The target was a protein from Ascidiaceihabitans containing a 3-hydroxyacyl-CoA dehydrogenase C-terminal domain. Its site combined helical surfaces with loops, and the binder was a 74-residue minibinder.

Target sequence: MTFEISQVEDVLWAACDTLLWSHTNPWELDEALVGAGFLVGPLEMQDHVGLLHVLKRRNAYRSPVLPRMVAEGRIGKIGGVGFYRYPGGGGAVIDPLMEDLILEEAHFAKVTRTPMSDAEIVHSVLTPVSVFLREKATDPIAVARQLQMNIDDLTEFLAQTAS

Starting binder: MFFDFDPNLTAREFVRRFFRYLVYELREVDDGEEREELFEELYDEFLDLGADNPRYDREELIALFYDYYRRYFA

Structure prediction before any mutation:
């Protein structure tokens, strides 16, 4: 994996972080993106990678949400809790406390939170990815593989937004 | 523990969950030759686990796996 390709994942994750802080929650965000062709929701993937590792990737987030999660001991699947809970080391389970954490951080920052539809979420996340693709002249197939996104779905998004 | 097998899954859910597990494992390997070797080992594990459940049709499992492979790897 080249440095250029790995940067697209940070672009995706930073977009997700921005939407968490101002519009949505982990499970609605991941559900919208899975519906748009992702095999694994980006926040569930971060829990798999480990949030201590994601925290070191300074371009992968911009809000105080992830730093606070880690400071409170949410280190991902290996620690039993991240954006989701993992009871018994099994599959991801919704953790309503994550919504409380996000709302509190938005309150501290005076962010006015507004809801987004699934389509708005997908558009908001994939637009920065499409900008990255154009600026770096990167192969869309390689990007789809890096993001674990269905290539036909990414290609369709790129075609619809090329104007 | 490797793959968390659930014998009550439908063939579609089994393949979906196994493919996600496969992606997590391959993500940890940087070397292309090591990744190909790991893929072959994981594919053999997929076939072995599928064969242990009499409710699964082998040709259906292979077709479902290939559909995931085409969408995300090919």
């Amino acid at each position: 994996m080249t440095f250029e390709i790995s940067q697209v994942e940070d672009v995706l994750w930073a977009a997700c972080d921005t939407l968490l802080w101002s519009h949505t929650n982990p499970w609605e965000l991941d559900e919208a993106l899975v519906g748009a062709g992702f095999l694994v929701g980006p926040l569930e993937m971060q829990d798999h990678v480990g949030l201590l590792h994601v925290l070191k990737r300074r371009n992968a987030y911009r809000s105080p949400v992830l730093p606070r999660m880690v400071a409170e001991g949410r280190i991902g699947k290996i620690g039993g809790v991240g954006f989701y809970r993992y009871p018994g080391g099994g599959g991801a389970v919704i953790d309503p406390l994550m919504e409380d954490l996000i709302l509190e951080e938005a309150h501290f920052a005076k962010v006015t939170r507004t809801p987004m539809s699934d389509a708005e979420i997908v558009h908001s996340v994939l637009t920065p990815v499409s900008v990255f693709l154009r600026e770096k002249a990167t192969d869309p197939i390689a990007v789809a593989r890096q993001l674990q996104m269905n290539i036909d779905d990414l290609t369709e998004f790129l075609a619809q937004t090329a104007s | 523990m490797f793959f968390d097998f659930d014998p009550n899954l439908t063939a579609r859910e089994f393949v979906r969950r196994f493919f996600r597990y496969l992606v997590y494992e391959l993500r940890e390997v940087d070397d292309g030759e090591e990744r190909e070797e790991l893929f072959e080992e994981l594919y053999d594990e997929f076939l072995d686990l599928g064969a242990d459940n009499p409710r699964y049709d082998r040709e259906e499992l292979i077709a479902l796996f290939y559909d995931y492979y085409r969408r995300y790897f090919a």

The binder's first helix faced target Glu9, Gln148 and the stretch from Leu39 to His48, while its third helix and tail met Gly37, Leu39 and the region from Arg145 to Ile151. All structures and binding effects were computed, and none was tested experimentally.

## Variant 1

With arginine 20 to tyrosine and alanine 74 to proline, predicted binding was far inferior to the start, which remained the working design. No reliable pose emerged. Binder Arg20 had packed against target Leu39 and Val40, hydrogen-bonded to the Leu39 backbone and formed a salt bridge with Glu44, which neutral tyrosine cannot do. Proline may also have disturbed the tail's backbone bond to target Arg145.

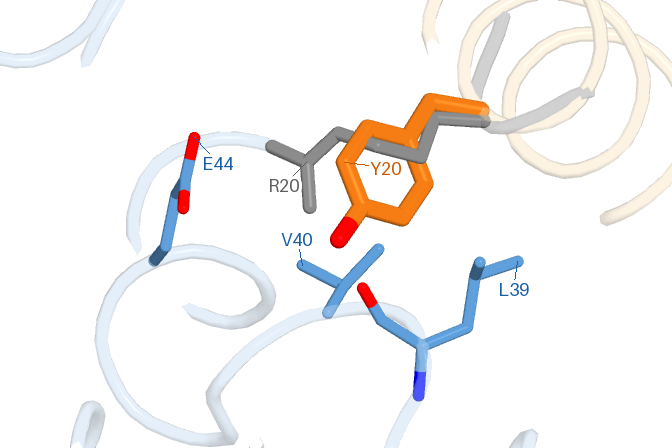
Arginine 20 to tyrosine, overlaid on the earlier pose near target Leu39, Val40 and Glu44, with the old side chain gray, the new orange and the target blue. Dashes in these pictures mark polar contacts in a single prediction; some don't hold up in repeat predictions, and the text doesn't count them.

## Variant 2

Carrying glutamate 37 to arginine, tyrosine 68 to arginine and phenylalanine 73 to tyrosine, the binder was predicted to be much weaker, with no dependable placement. Binder Glu37 had made no lasting contact, and Phe73 had bonded to target Arg145 through its backbone. The likeliest culprit was replacing Tyr68's ring with a charge beside hydrophobic target Leu39.

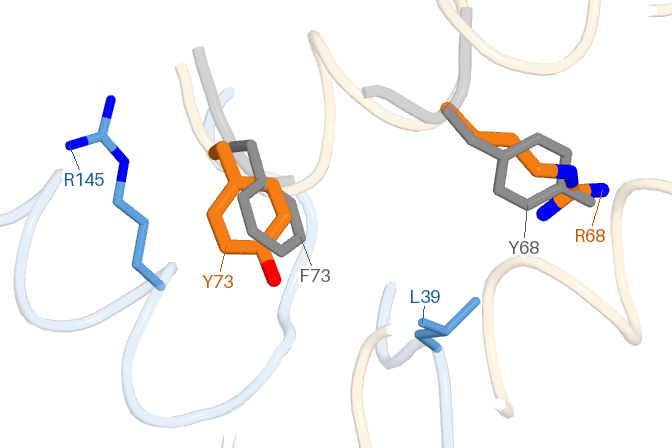
Tyrosine 68 to arginine and phenylalanine 73 to tyrosine, overlaid on the earlier pose near target Leu39 and Arg145.

## Variant 3

Arginine 27 to lysine with tyrosine 72 to phenylalanine pushed predicted binding downward. In the first helix, Lys27 still paired with target Glu9 and packed on Met45, adding Val49. In the third, Phe72 kept its packing but, lacking a hydroxyl, lost the hydrogen bond to the target's Gly37 backbone. That loss may have outweighed new bonds from binder Tyr24 and Glu28.

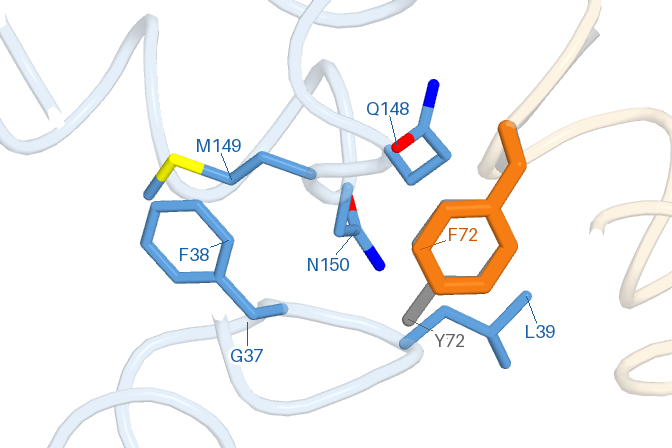
Tyrosine 72 to phenylalanine beside target Gly37, Leu39 and Met149.

## Variant 4

Predicted affinity fell sharply after phenylalanine 19 to alanine, arginine 20 to methionine and tyrosine 72 to isoleucine. The pose became uncertain. All three original side chains had packed on target Leu39, so losing two rings and a charge probably dismantled that cluster.

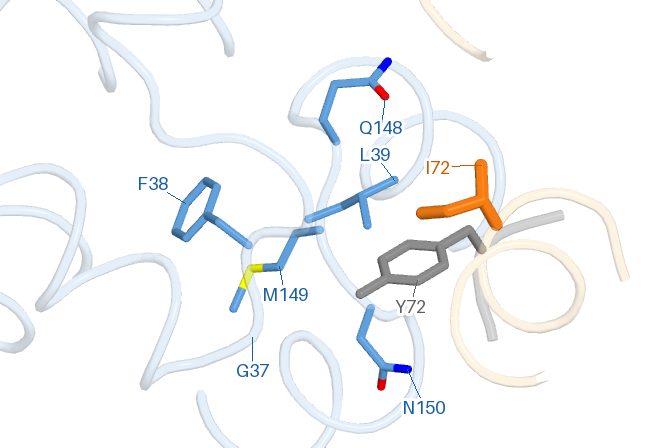
Tyrosine 72 to isoleucine beside target Gly37, Leu39 and Met149.

## Variant 5

Arginine 71 to lysine with phenylalanine 73 to leucine seemed to help modeled binding, and this became the working design. Near the binder's C-terminus, Lys71 still packed on target Asn150 but lost the backbone bond to Ile151, while Leu73 only grazed Arg145 instead of bonding to it. These contacts did not explain the gain.

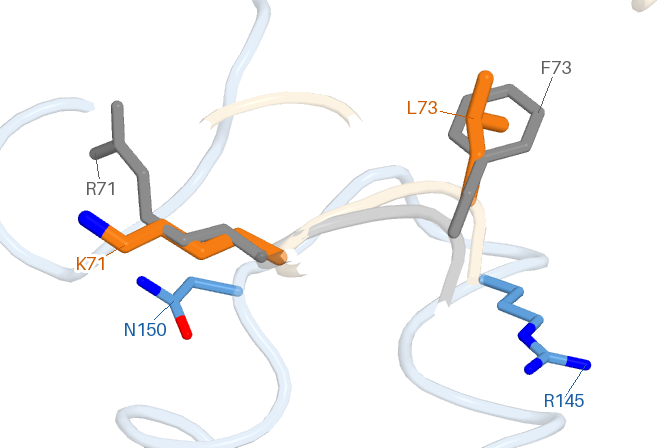
Arginine 71 to lysine and phenylalanine 73 to leucine near target Arg145 and Asn150.

## Variant 6

The variant with phenylalanine 3 to isoleucine, phenylalanine 19 to tyrosine and tyrosine 24 to phenylalanine was predicted to bind about as well as the working design, which was retained. Binder Ile3, in a loop, brushed target Gly89. Tyr19 still met target Leu39, and Phe24 still covered Val40, Met45 and His48, suggesting that a hydroxyl mattered little at either position.

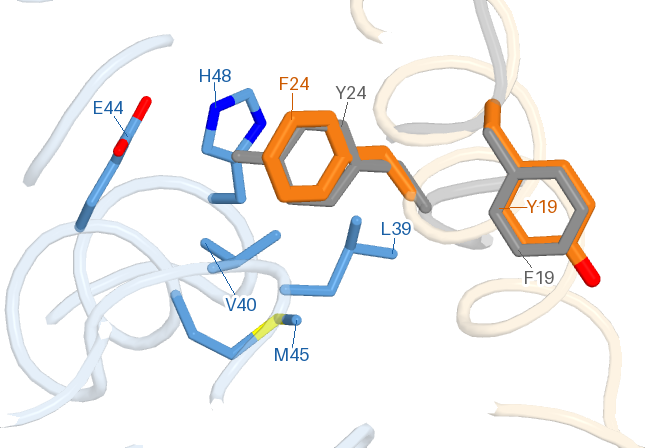
Tyrosine 24 to phenylalanine and phenylalanine 19 to tyrosine near target Leu39, Val40, Met45 and His48.

## Variant 7

Set against the working design, the variant with arginine 20 to serine, valine 23 to isoleucine and arginine 70 to leucine had inferior predicted binding. Binder Ile23 preserved packing on target Leu39 and Gln148, and position 70 stayed peripheral. Short Ser20 lost the salt bridge, the hydrogen bond and most packing, the probable cause.

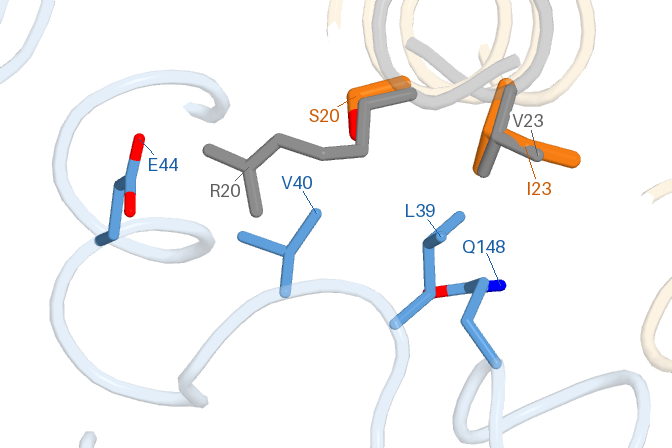
Arginine 20 to serine and valine 23 to isoleucine near target Leu39, Val40, Glu44 and Gln148.

## Variant 8

Carrying tyrosine 24 to threonine, glutamate 28 to alanine and tyrosine 72 to glutamate, the binder was expected to be far weaker, and could not be placed reliably. Binder Glu28 had only skimmed target His48. More plausibly, Thr24 covered too little surface, or charged Glu72 fitted poorly between target Leu39 and Met149.

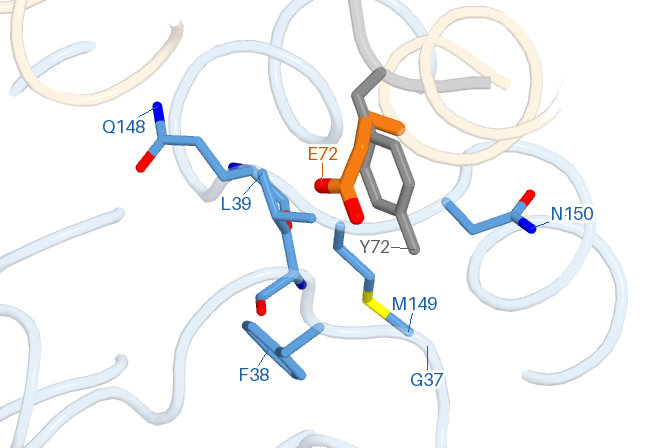
Tyrosine 72 to glutamate, overlaid on the earlier pose near target Gly37, Leu39 and Met149.

## Variant 9

Arginine 20 to glutamate with glutamate 28 to leucine lowered predicted binding. Binder Glu20 still packed on target Leu39 and Val40 but lost both polar interactions, and its charge probably repelled Glu44. Leu28 made no persistent contact.

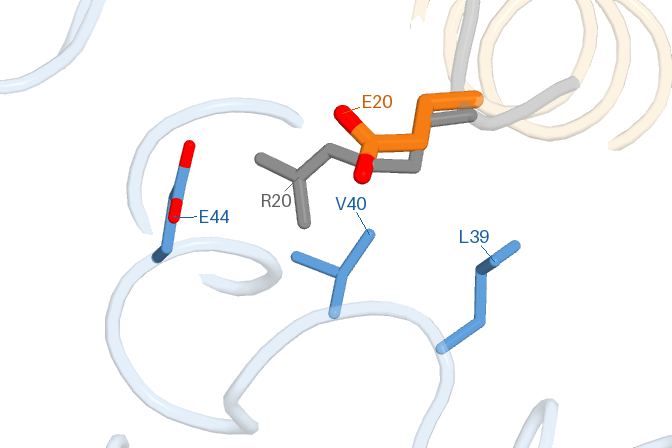
Arginine 20 to glutamate beside target Leu39, Val40 and Glu44.

## Variant 10

Computed affinity was greatly reduced after methionine 1 to glutamine and tyrosine 72 to lysine, and no trustworthy pose remained. Binder Met1 had lain outside the interface, which pointed to Lys72. A flexible, charged chain probably could not replace the ring packed among target Leu39, Gln148, Met149 and Asn150.

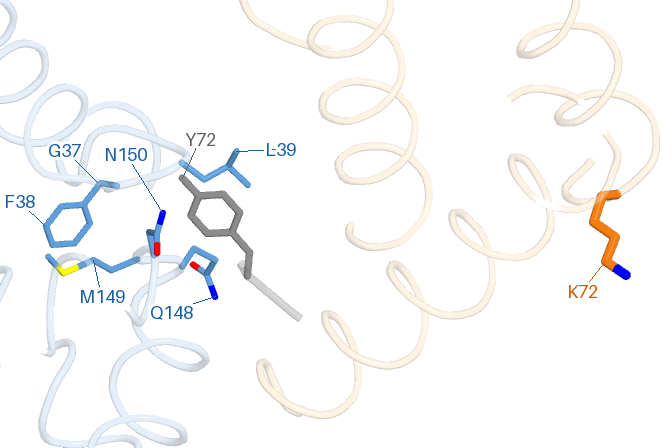
Tyrosine 72 to lysine, overlaid on the earlier pose near target Leu39, Gln148, Met149 and Asn150.

## Variant 11

Phenylalanine 3 to aspartate, tyrosine 24 to isoleucine and glutamate 28 to arginine appeared to help predicted binding, giving a new working design. Binder Asp3 grazed target Gly89, and Ile24 kept Met45 and His48 while releasing Val40. At the first helix's end, Arg28 turned a glancing contact into a hydrogen bond with the target's His48 backbone. Arginine is a long hydrogen-bond donor, so this was a plausible contributor, though it was not isolated.

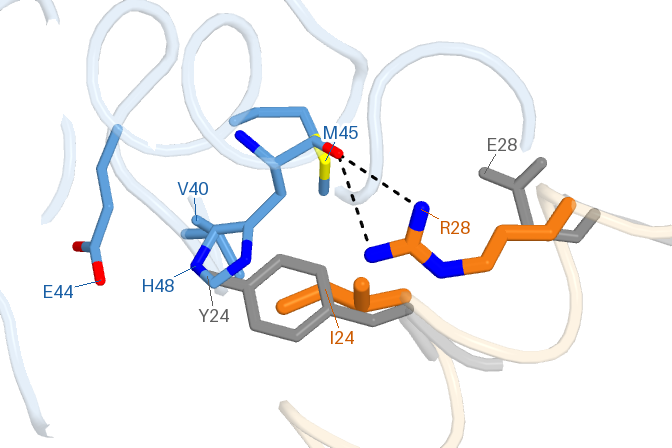
Tyrosine 24 to isoleucine and glutamate 28 to arginine near target Val40, Met45 and His48.

## Variant 12

With arginine 20 to alanine and arginine 27 to phenylalanine, the variant was a much weaker binder in the prediction. Binder Ala20 retained only packing on target Leu39. Phe27 made faint contacts where arginine had paired with target Glu9, packed on Met45 and bonded to Gln148. Losing both salt bridges probably outweighed any relief of repulsion from target Arg57.

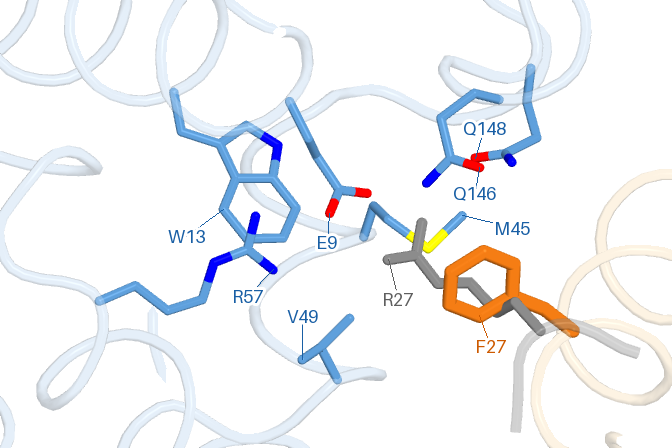
Arginine 27 to phenylalanine near target Glu9, Met45, Arg57 and Gln148.

## Variant 13

Against the working design, isoleucine 24 to lysine with tyrosine 72 to histidine gave far inferior predicted binding and no credible pose. Binder Lys24 put a charge where isoleucine had packed on target Met45, while His72 offered a smaller, more polar ring. Either could have contributed.

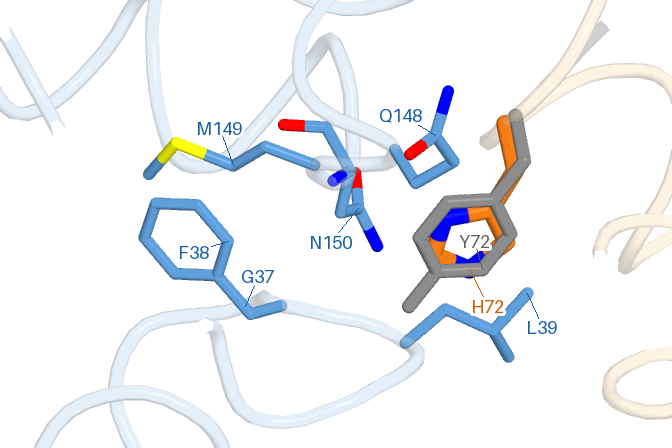
Tyrosine 72 to histidine, overlaid on the earlier pose near target Gly37, Leu39 and Met149.

## Variant 14

Carrying arginine 28 to serine and tyrosine 72 to histidine, the binder was predicted to be weaker. Binder Ser28 lost the bond to target His48, and Ile24 shifted from Met45 to Val40. His72 kept target Met149 and Asn150 but lost Gly37, Leu39 and Gln148. This milder decline suggested that Lys24 had added to the previous one.

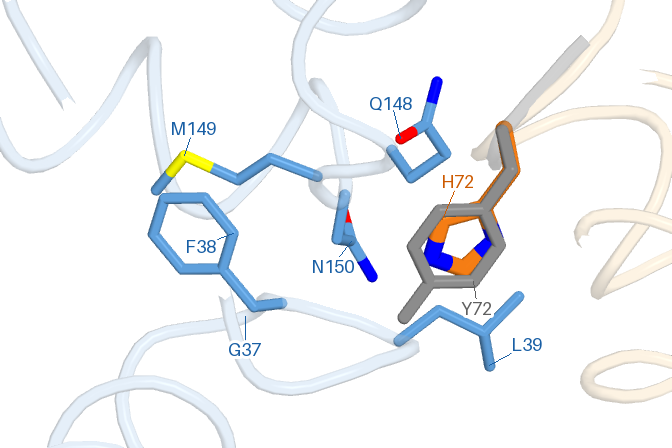
Tyrosine 72 to histidine beside target Gly37, Leu39, Met149 and Asn150.

## Variant 15

Isoleucine 24 to methionine, leucine 73 to tryptophan and alanine 74 to glycine pushed computed binding down. Binder Met24 added packing on target Val40, and Trp73 on Arg145. However, Gly74 lost its backbone bond to Arg145, Lys71 left target Asn150, and Tyr72 lost its bond to Gly37. The altered tail may have unsettled the third helix.

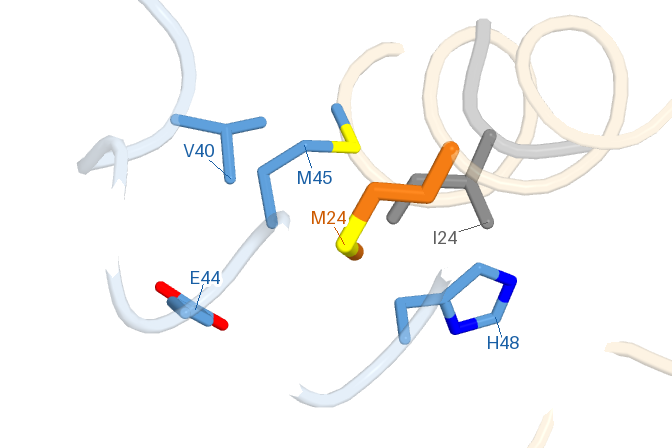
Isoleucine 24 to methionine near target Val40, Met45 and His48.

## Variant 16

Predicted affinity was reduced after arginine 20 to lysine and alanine 74 to phenylalanine. Binder Lys20 kept target Glu44 and Val40 but lost both its packing and its bond with Leu39, suggesting that charge alone was insufficient. Phe74 also lost the backbone bond to target Arg145, so the cause remained ambiguous.

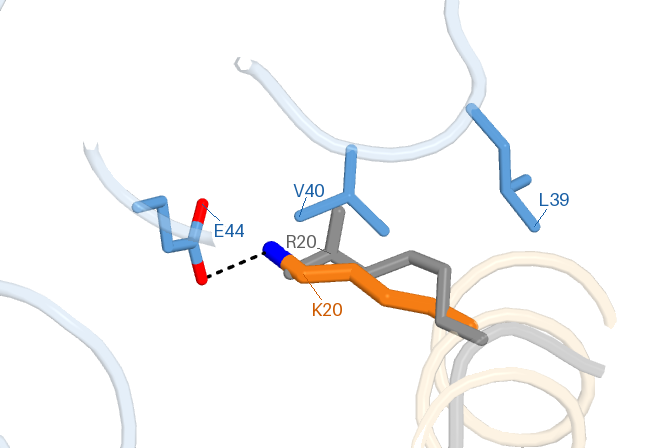
Arginine 20 to lysine beside target Leu39, Val40 and Glu44.

## Variant 17

Phenylalanine 19 to leucine with arginine 70 to tyrosine seemed to hurt modeled binding. Binder Leu19 still met target Leu39, and position 70 stayed marginal. Elsewhere, binder Ile24 lost target Met45, Tyr68 lost Leu39, and Tyr72 lost its bond to Gly37, hinting that the ring at 19 had supported its neighbors.

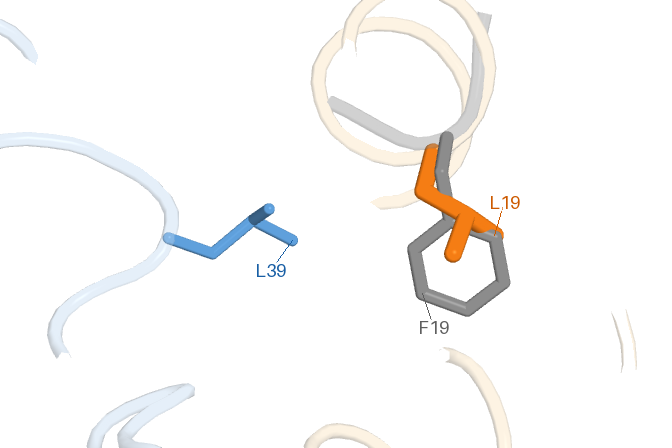
Phenylalanine 19 to leucine beside target Leu39.

## What the predictions favored

Variant 11 was the best design, predicted with a confident pose to bind far better than the start. It carried Asp3, Ile24, Arg28, Lys71 and Leu73, and in its model the backbone bonds from positions 71 and 73 had returned.

Final binder: MFDDFDPNLTAREFVRRFFRYLVIELRRVDDGEEREELFEELYDEFLDLGADNPRYDREELIALFYDYYRKYLA

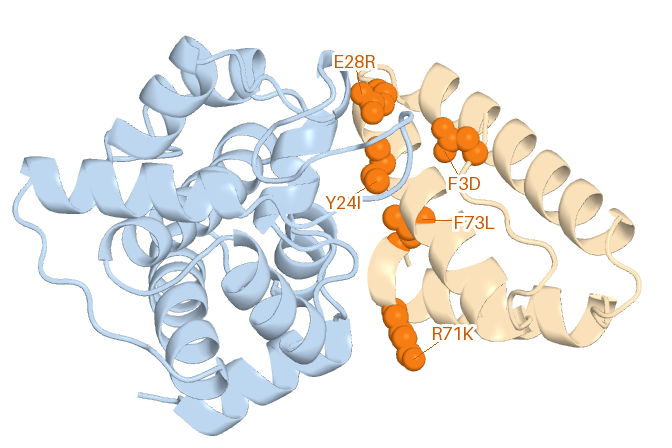
The final complex, with the target pale blue, the binder pale orange and side chains that differ from the start as orange spheres.

Although mutations always came in groups, the predictions favored surrounding target Leu39 with aromatic rings at binder positions 19 and 68, a small hydrophobic residue at 23, and Tyr72, whose hydroxyl could reach the target's Gly37 backbone. They favored arginine at 20 for target Glu44 and Leu39, a positive charge at 27 for Glu9, a sizable hydrophobic side chain at 24 for Met45 and His48, and Arg28 for the His48 backbone. Lys71, Leu73 and Ala74 suited the tail's backbone bonds to target Ile151 and Arg145. The predictions argued against replacing binder Arg20 or Tyr72, putting charges at 24 or 68, and ending the chain with proline, glycine or phenylalanine.